The starting design is a 63-residue helical minibinder that lays its second and third helices against a Roadblock/LC7 family protein from Nitrosopumilus.

Target: MQNLCDKILDLQHVRFAGLISDNGNLYAGGFKKNTAPMVSEKNRQMMYMRFALESSFRKDFDDSFGAFRCSTIQREKISIITINICNYILLVFTEPRIDLQTKVKEIQNIIDDDKRNFLNNLFEKNDM

Starting design: MNERKRKAIKVFKREAKELGGDNESVSIIIDLVESIDDDDEAYEYIARYYSKNFGRNFEEALA

Backbone model:
């Protein structure tokens, strides 16, 4: 959902927030306004696909380790957060060297808030 | 690129066309697989994509 990505993009130090589909496509979201991508669009498309497939590989161990929920990756120039949401992967790029535990918590709170709003809208729509 | 990887890409292209794969997604996975230096890793990625998107065993398609 685009509104979810927009809310996450409003967080401090977030450069990108996007939802990656099962097929490895960017379903919603993108870069924060006035943020220059660090890699070409073609390389970003391949990166989204790679994240989708790696998530699928990690789920192979769900019976042993429980459901795969999230990951954090620290790189010299950027940090990356992935969070599984239904059949999507929320992919977030942040500035490097930030407190990723706190950032994941902030993002999870937004996700939980968004789920509540979705359920409320569904009930209101069904009251035609 | 070794012969196993080359054959896998060729078979995958044929299968995606016959099964009605999403053209954009199919193009991206082919580009990704061709960019992966480790041919075993490349094979695992294309096989996983095939299973996820077509619900079929890729080894059977190679036979």
């Amino acid at each position: 959902m685009q509104n979810l990505c927009d809310k996450i993009l409003d967080l401090q130090h977030v450069r990108f927030a996007g939802l990656i589909s099962d097929n490895g496509n960017l379903y919603a979201g993108g870069f924060k306004k006035n943020t220059a991508p660090m890699v070409s669009e073609k390389n970003r498309q391949m990166m989204y696909m790679r994240f989708a497939l790696e998530s699928s590989f990690r789920k192979d161990f769900d019976d042993s380790f429980g459901a795969f929920r999230c990951s954090t990756i620290q790189r010299e120039k950027i940090s990356i957060i992935t969070i599984n949401i239904c059949n999507y992967i929320l992919l977030v790029f942040t500035e490097p060297r930030i407190d990723l535990q706190t950032k994941v918590k902030e993002i999870q709170n937004i996700i939980d808030d968004d789920k509540r709003n979705f359920l409320n809208n569904l009930f209101e729509k069904n009251d035609m | 690129m070794n012969e196993r990887k080359r054959k896998a890409i060729k078979v995958f292209k044929r299968e995606a066309k016959e099964l009605g794969g999403d053209n954009e997604s199919v193009s991206i996975i082919i580009d990704l697989v061709e960019s992966i230096d480790d041919d075993d890793e490349a094979y695992e990625y294309i096989a996983r994509y095939y299973s996820k998107n077509f619900g079929r065993n890729f080894e059977e398609a190679l036979a």

Every structure here is predicted, and every verdict on binding is computed from those structures, not measured.

On helix 2, the binder's I28, I29 and L32 cover a greasy patch formed by target M46 and M49. On helix 3, its Y45 and R48 lie across target L53 and F57. Salt bridges flank this core, joining binder D31, E41 and R48 to target K42, R50 and D60, respectively. Each design is built from, and compared with, the best so far, which we call the incumbent.

Problem: Give me a call on I29Y, K52V and N53Q together: keep, cut, or indifferent? Binder I29 rests on target M49, K52 grazes target D22, L53 and S56, and N53 grazes target N23.

Solution: Cut; predicted binding worsens sharply, and no reliable pose emerges. A tyrosine may be too bulky beside target M49, but the three swaps cannot be separated.

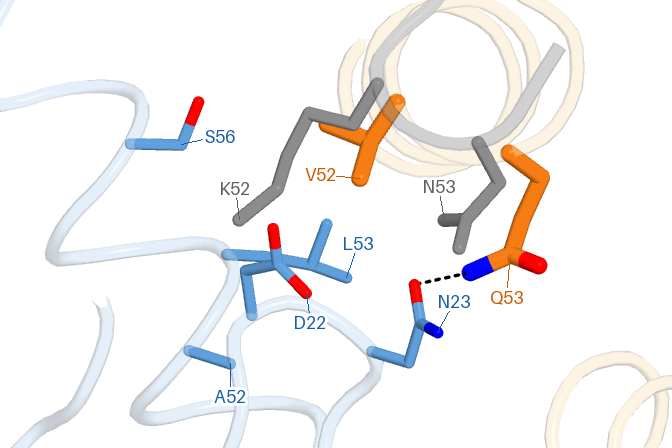
K52V and N53Q near target D22, N23, L53 and S56, with old side chains in gray, new ones in orange and target residues in blue. Only one of the repeated predictions is pictured each time, with dashes for its possible hydrogen bonds; the text counts only contacts that most of the models share.

Problem: Binder Y49, on helix 3, leans on target M49. So if I introduce Y49F, does binding go down?

Solution: Yes, it is predicted to drop steeply. The binder shifts, F49 meets target F123, I28 leaves target Q45 and M49, and D31 loses its bridge to target K42. Only a hydroxyl is gone, and the original contacts do not explain why it matters.

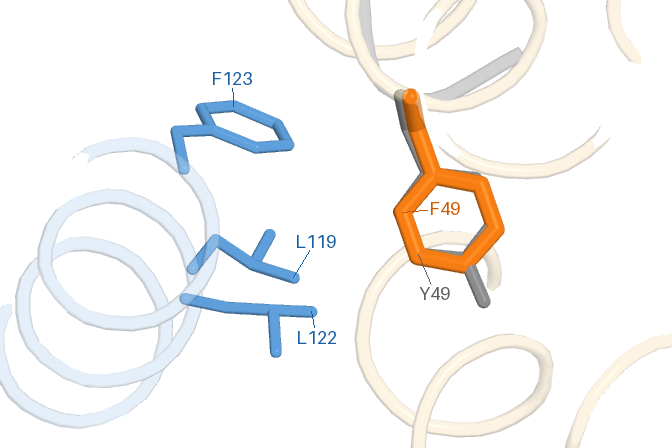
Y49F near target L119, L122 and F123, with the incumbent overlaid on the variant's pose.

Problem: Characterise the binding outcome of D31N. Binder D31, on helix 2, pairs with target K42 and touches target M46.

Solution: Impaired binding, as modelled. The binder sits differently, with N31 touching and hydrogen-bonding to target K115. Asparagine keeps aspartate's shape without its charge, so the charge probably helps select the original pose.

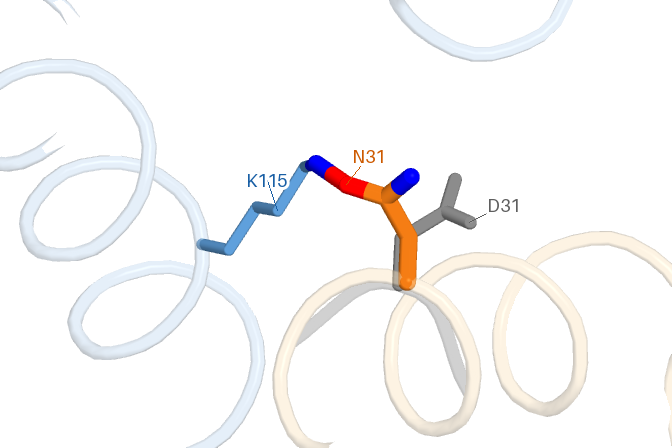
D31N beside target K115, with the incumbent overlaid on the variant's pose.

Problem: Binder L32 nestles among target M46, M49 and R50. What is your call on L32W: keep, cut, or indifferent?

Solution: Cut; computed binding is far worse, and the binder cannot be placed with confidence. Tryptophan's double ring is probably too large for a space that suits leucine.

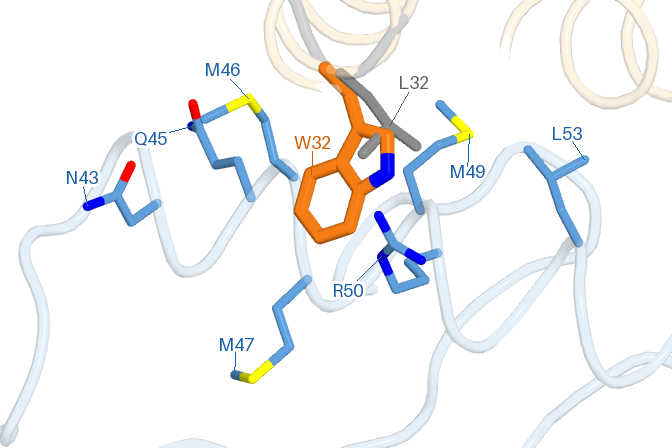
L32W among target M46, M49, R50 and L53, overlaid on the incumbent's pose.

Problem: Binder E41, on helix 3, forms a salt bridge with target R50. If I introduce E41D, does binding go down?

Solution: Yes, predicted binding falls a long way, leaving no dependable pose. The charge is the same but the side chain is one carbon shorter, which suggests that reach matters here.

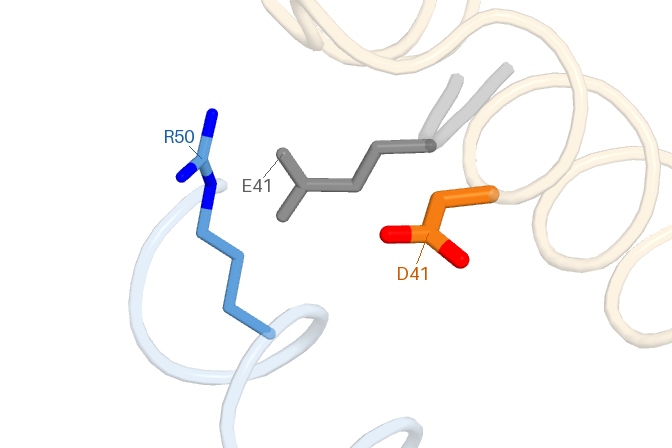
E41D beside target R50.

Problem: Characterise the outcome of N2Q, I28T and D31N. Binder N2, in a loop, has no lasting target contact; I28 lies against target Q45, M46 and M49; D31 meets target K42 and M46.

Solution: Severely impaired binding in the prediction, with no trustworthy placement. D31N is a suspect because it hurts alone, though the other swaps may add to the damage.

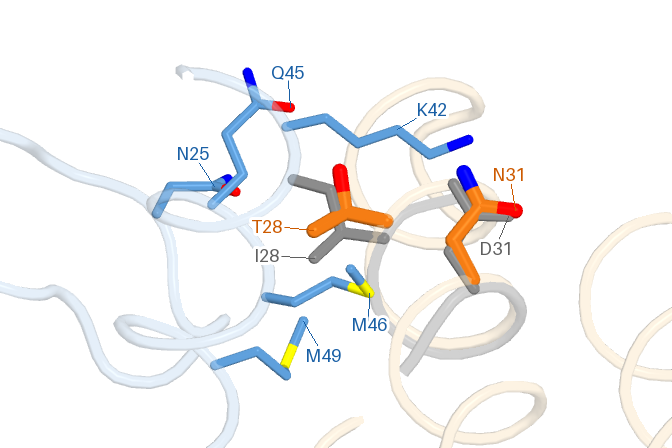
I28T and D31N near target K42, Q45, M46 and M49, overlaid on the incumbent's pose.

Problem: Give me a call on D22N, I29V and R48Q. The binder's loop residue D22 holds no steady contact, and its I29 touches target M49. Its R48 lies along target L53, S56 and F57, hydrogen-bonds to the side chain and backbone of S56, and pairs with target D60.

Solution: Cut; modelled binding worsens greatly, and the pose is uncertain. Glutamine lacks arginine's charge and reach, making R48Q the likeliest cause, although it is not tested alone.

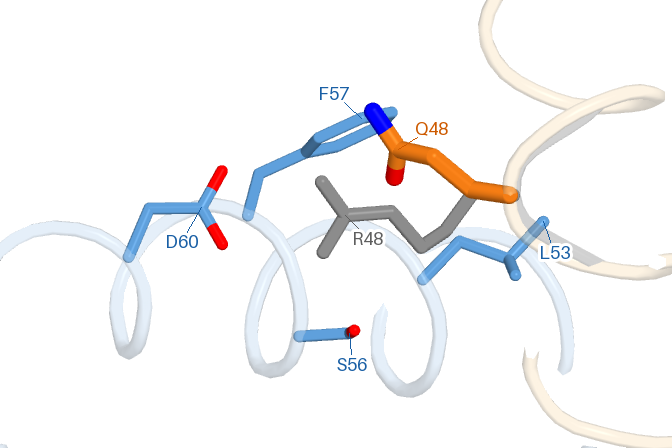
R48Q near target L53, S56, F57 and D60, overlaid on the incumbent's pose.

Problem: Binder I28 sits against target Q45, M46 and M49. So if I introduce I28V, does binding go down?

Solution: No, predicted binding holds about steady, and the incumbent stays. However, the pose changes, putting V28 against target K115, F118 and L119. This result therefore cannot tell us that valine fits the original site equally well.

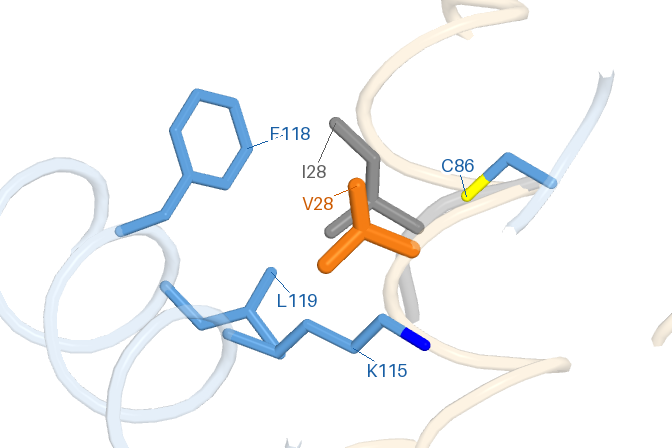
I28V near target K115, F118 and L119, with the incumbent overlaid on the variant's pose.

Problem: Characterise the outcome of L32A, which replaces the binder leucine lying among target M46, M49 and R50.

Solution: Badly impaired binding is predicted, without a convincing pose. Alanine probably leaves a hollow where tryptophan would crowd, so this position appears to need a hydrophobic side chain of about leucine's size.

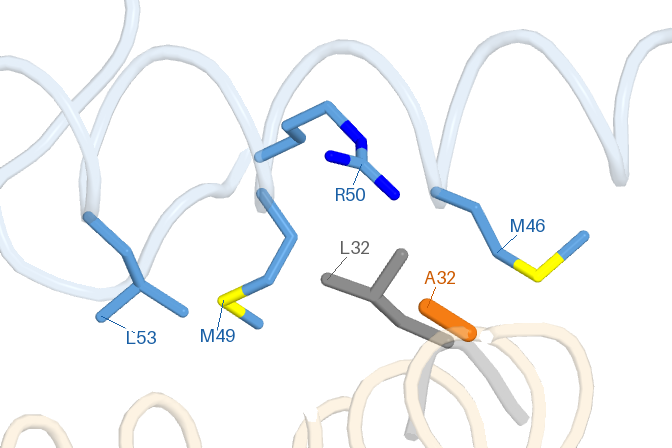
L32A among target M46, M49, R50 and L53, overlaid on the incumbent's pose.

Problem: Keep, cut, or indifferent on I29W, Y45M and R48T? Binder I29 touches target M49. Binder Y45 packs against target R50, L53, E54 and F57, hydrogen-bonding to R50 and E54, while binder R48 engages target L53, S56, F57 and D60.

Solution: Cut; expected binding is much weaker, and no clear pose is found. Methionine and threonine are unlikely to reproduce the polar network of helix 3, and tryptophan may crowd helix 2. We cannot apportion the blame.

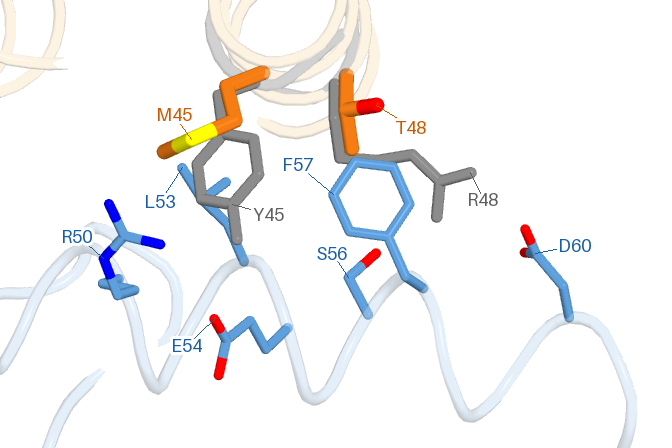
Y45M and R48T near target R50, L53, E54, S56, F57 and D60, overlaid on the incumbent's pose.

Problem: Binder R48 stretches over target L53, S56 and F57 to reach D60. If I introduce R48S alone, does binding go down?

Solution: Yes, computed binding plunges, and the placement is unreliable. This isolates the arginine, which likely matters both for its long packing surface and for its charged tip. Serine offers neither.

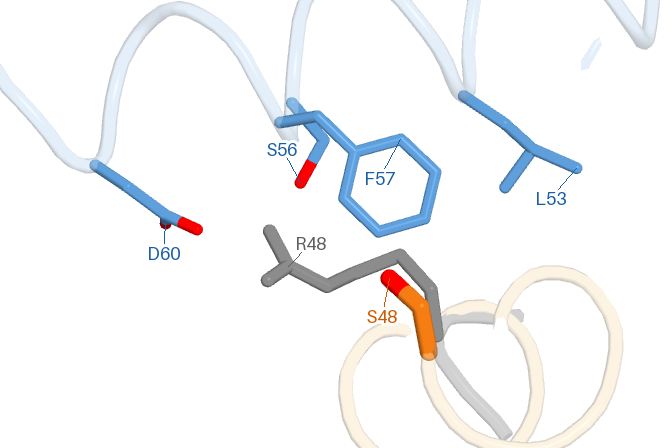
R48S near target L53, S56, F57 and D60, overlaid on the incumbent's pose.

Problem: Characterise the outcome of K52R. Binder K52, on helix 3, brushes target D22, L53 and S56.

Solution: Essentially unchanged binding in the model, so the swap is not kept. R52 packs against target D22 and S56, forming a salt bridge with the former and a hydrogen bond with the latter. At an exposed rim, such bonds may only repay the cost of displacing water.

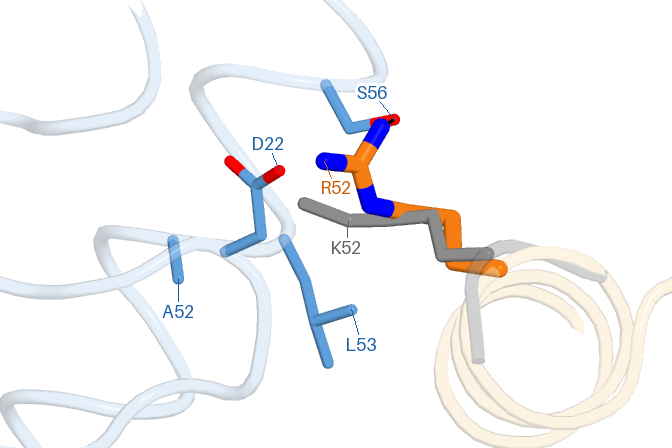
K52R near target D22, A52, L53 and S56.

Problem: Give me a call on D31E, I36K and K52R. Binder D31 meets target K42 and M46, the loop residue I36 skims target R50, and K52 skims target D22, L53 and S56.

Solution: Cut; predicted binding worsens. E31 preserves the bridge to target K42 and R52 bridges to target D22, but K36 puts a positive charge near target R50, and binder Y45 stops packing against target E54. Since K52R alone is neutral, repulsion at position 36 is a plausible cause, though D31E may contribute.

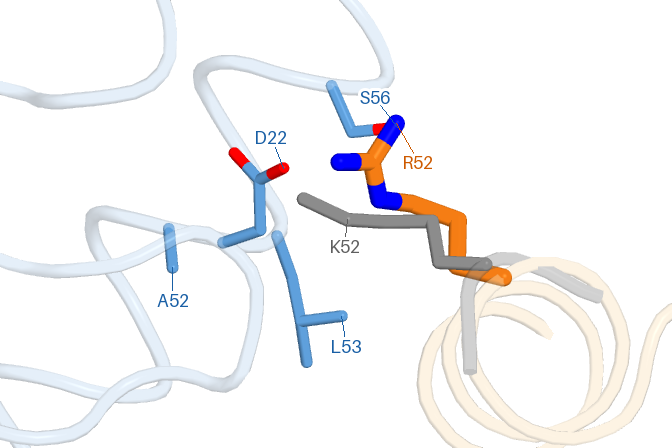
K52R in this three-swap design, near target D22, A52, L53 and S56.

Problem: So if I introduce I28T, S51R and K52I, does binding go down? Binder I28 contacts target Q45, M46 and M49; S51, on helix 3, has no regular partner; K52 brushes target D22, L53 and S56.

Solution: No, it is predicted to go up, and this design becomes the incumbent. T28 keeps the same neighbours, R51 forms a salt bridge with target D60, and I52 makes only glancing contact. Binder S25 and N53 now pack against target N23, while Y45 loses its packing with target E54. The added bridge may help, but no swap is isolated. Notice that I28T also appears in an earlier rejected design: a group's fate need not be that of each member.

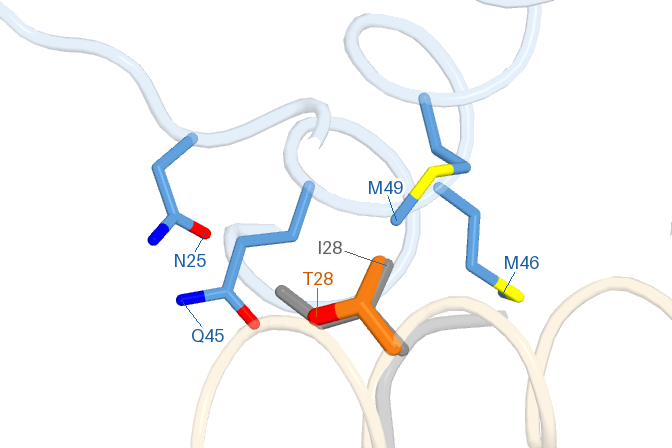
I28T near target N25, Q45, M46 and M49.

Problem: Characterise the outcome of E24K. Binder E24, early in helix 2, lightly touches target N25 and Q45.

Solution: Improved binding is predicted, and the swap joins the incumbent. K24 settles against target N25. Lysine's long, flexible chain may fit this edge better, though the contacts do not say whether reversing the charge matters.

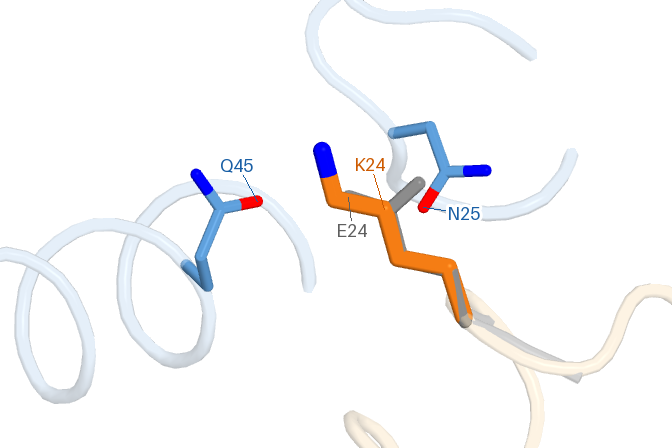
E24K beside target N25 and Q45.

Problem: Binder E44, on helix 3, just reaches target F57. Your call on E44Y: keep, cut, or indifferent?

Solution: Indifferent; modelled binding is about flat, and the incumbent stands. Y44 does lie against target F57, but that ring already has binder Y45 and R48 for company, so further cover may add little.

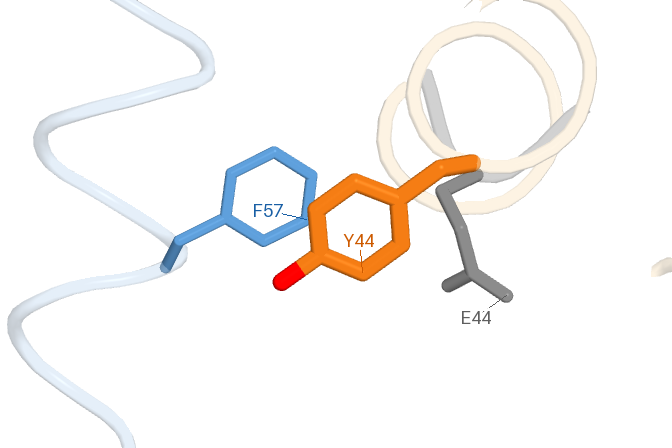
E44Y beside target F57.

Problem: If I introduce N2Q, E44A and E59A, does binding go down? Binder E44 grazes target F57, while N2 in its loop and E59 on helix 4 have no persistent target contact.

Solution: No, computed binding goes up, and all three swaps carry forward. A44 still only grazes target F57, and the other two gain no partners, so the contacts do not explain the gain. Shedding negative charge might help, but that is conjecture.

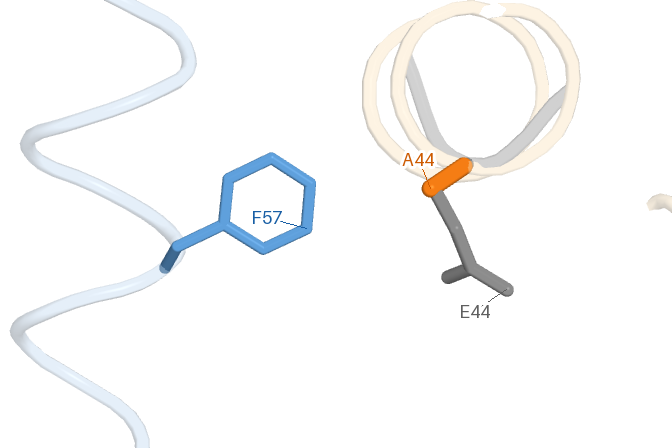
E44A beside target F57.

Problem: Characterise the outcome of S25N, I30V and L62V. Binder S25, on helix 2, touches target N23 and hydrogen-bonds to its backbone. Binder I30, on the same helix, and L62, on helix 4, have no stable contact with the target.

Solution: Impaired binding in the prediction, so none is kept. The new asparagine only skims target N25 and M49. Binder D22 loses a hydrogen bond to target N25, K24 leaves that same residue, and E41 loses its bridge to target R50. Binder D31 regains a bridge to target K42 that the incumbent lacks, and A44 and Y45 gain packing with target F57 and E54, apparently without making up the loss.

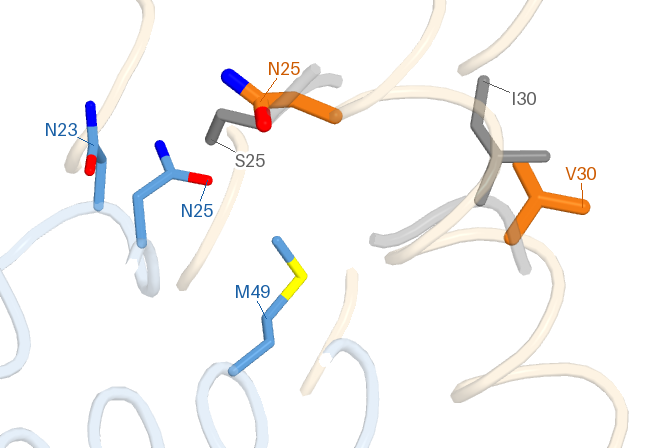
S25N and I30V near target N23, N25 and M49.

Problem: Give me a call on S25N alone, replacing the binder serine that bonds to the backbone of target N23.

Solution: Cut; predicted binding worsens. The asparagine keeps that backbone bond and adds a hydrogen bond to target N25, and binder D31 again bridges to target K42. Yet binder D22 and K24 both lose target N25, and Y45 loses its packing with target R50. In both S25N designs, the larger side chain seems to displace its neighbours from target N25.

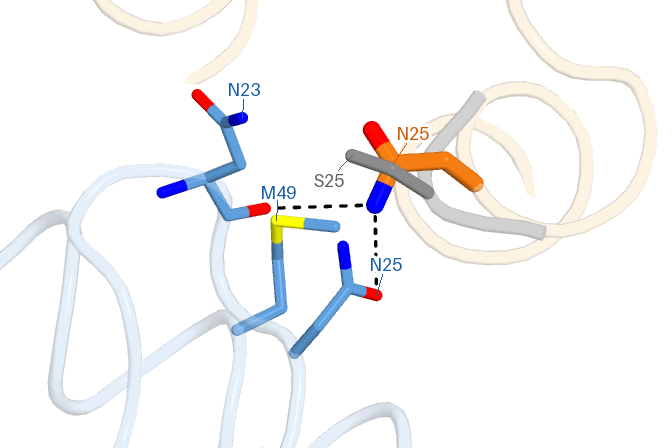
S25N near target N23, N25 and M49.

The best design overall carries N2Q, E24K, I28T, E44A, S51R, K52I and E59A. It is predicted to bind far better than the start, and its interface is modelled with confidence.

Final design: MQERKRKAIKVFKREAKELGGDNKSVSTIIDLVESIDDDDEAYAYIARYYRINFGRNFAEALA

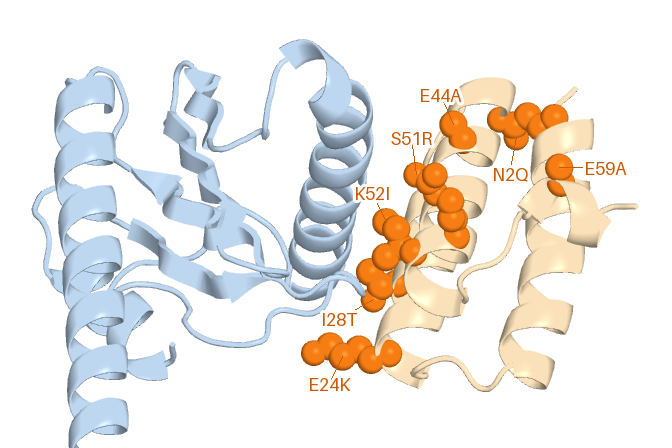
The whole final complex, with the target in pale blue, the binder in pale orange and side chains that differ from the start as orange spheres.

What, then, does this target want? The predictions favor a close fit over its M46 and M49. On the binder, that means leucine at 32, where both alanine and tryptophan fare badly, and tyrosine rather than phenylalanine at 49. Isoleucine stays at 29, although its replacements appear only in groups, and threonine can serve at 28 alongside R51 and I52.

On helix 3, they favor side chains that both pack and make polar bonds. Binder R48 crosses target L53, S56 and F57 to pair with D60, and binder Y45, never swapped alone, hydrogen-bonds to target R50 and E54. Glutamate is preferred to the shorter aspartate at 41, opposite target R50. On helix 2, aspartate is preferred to asparagine at 31, beside target K42, even though the final model shows packing there without a salt bridge.

At the target loop bearing N23 and N25, the predictions favor a small serine at binder position 25 and a lysine at 24. They argue against resizing L32, shortening or neutralising the charged anchors, enlarging S25 and, more tentatively, placing a positive charge near target R50. Extra rim contacts from binder Y44 or R52 bring no predicted gain by themselves.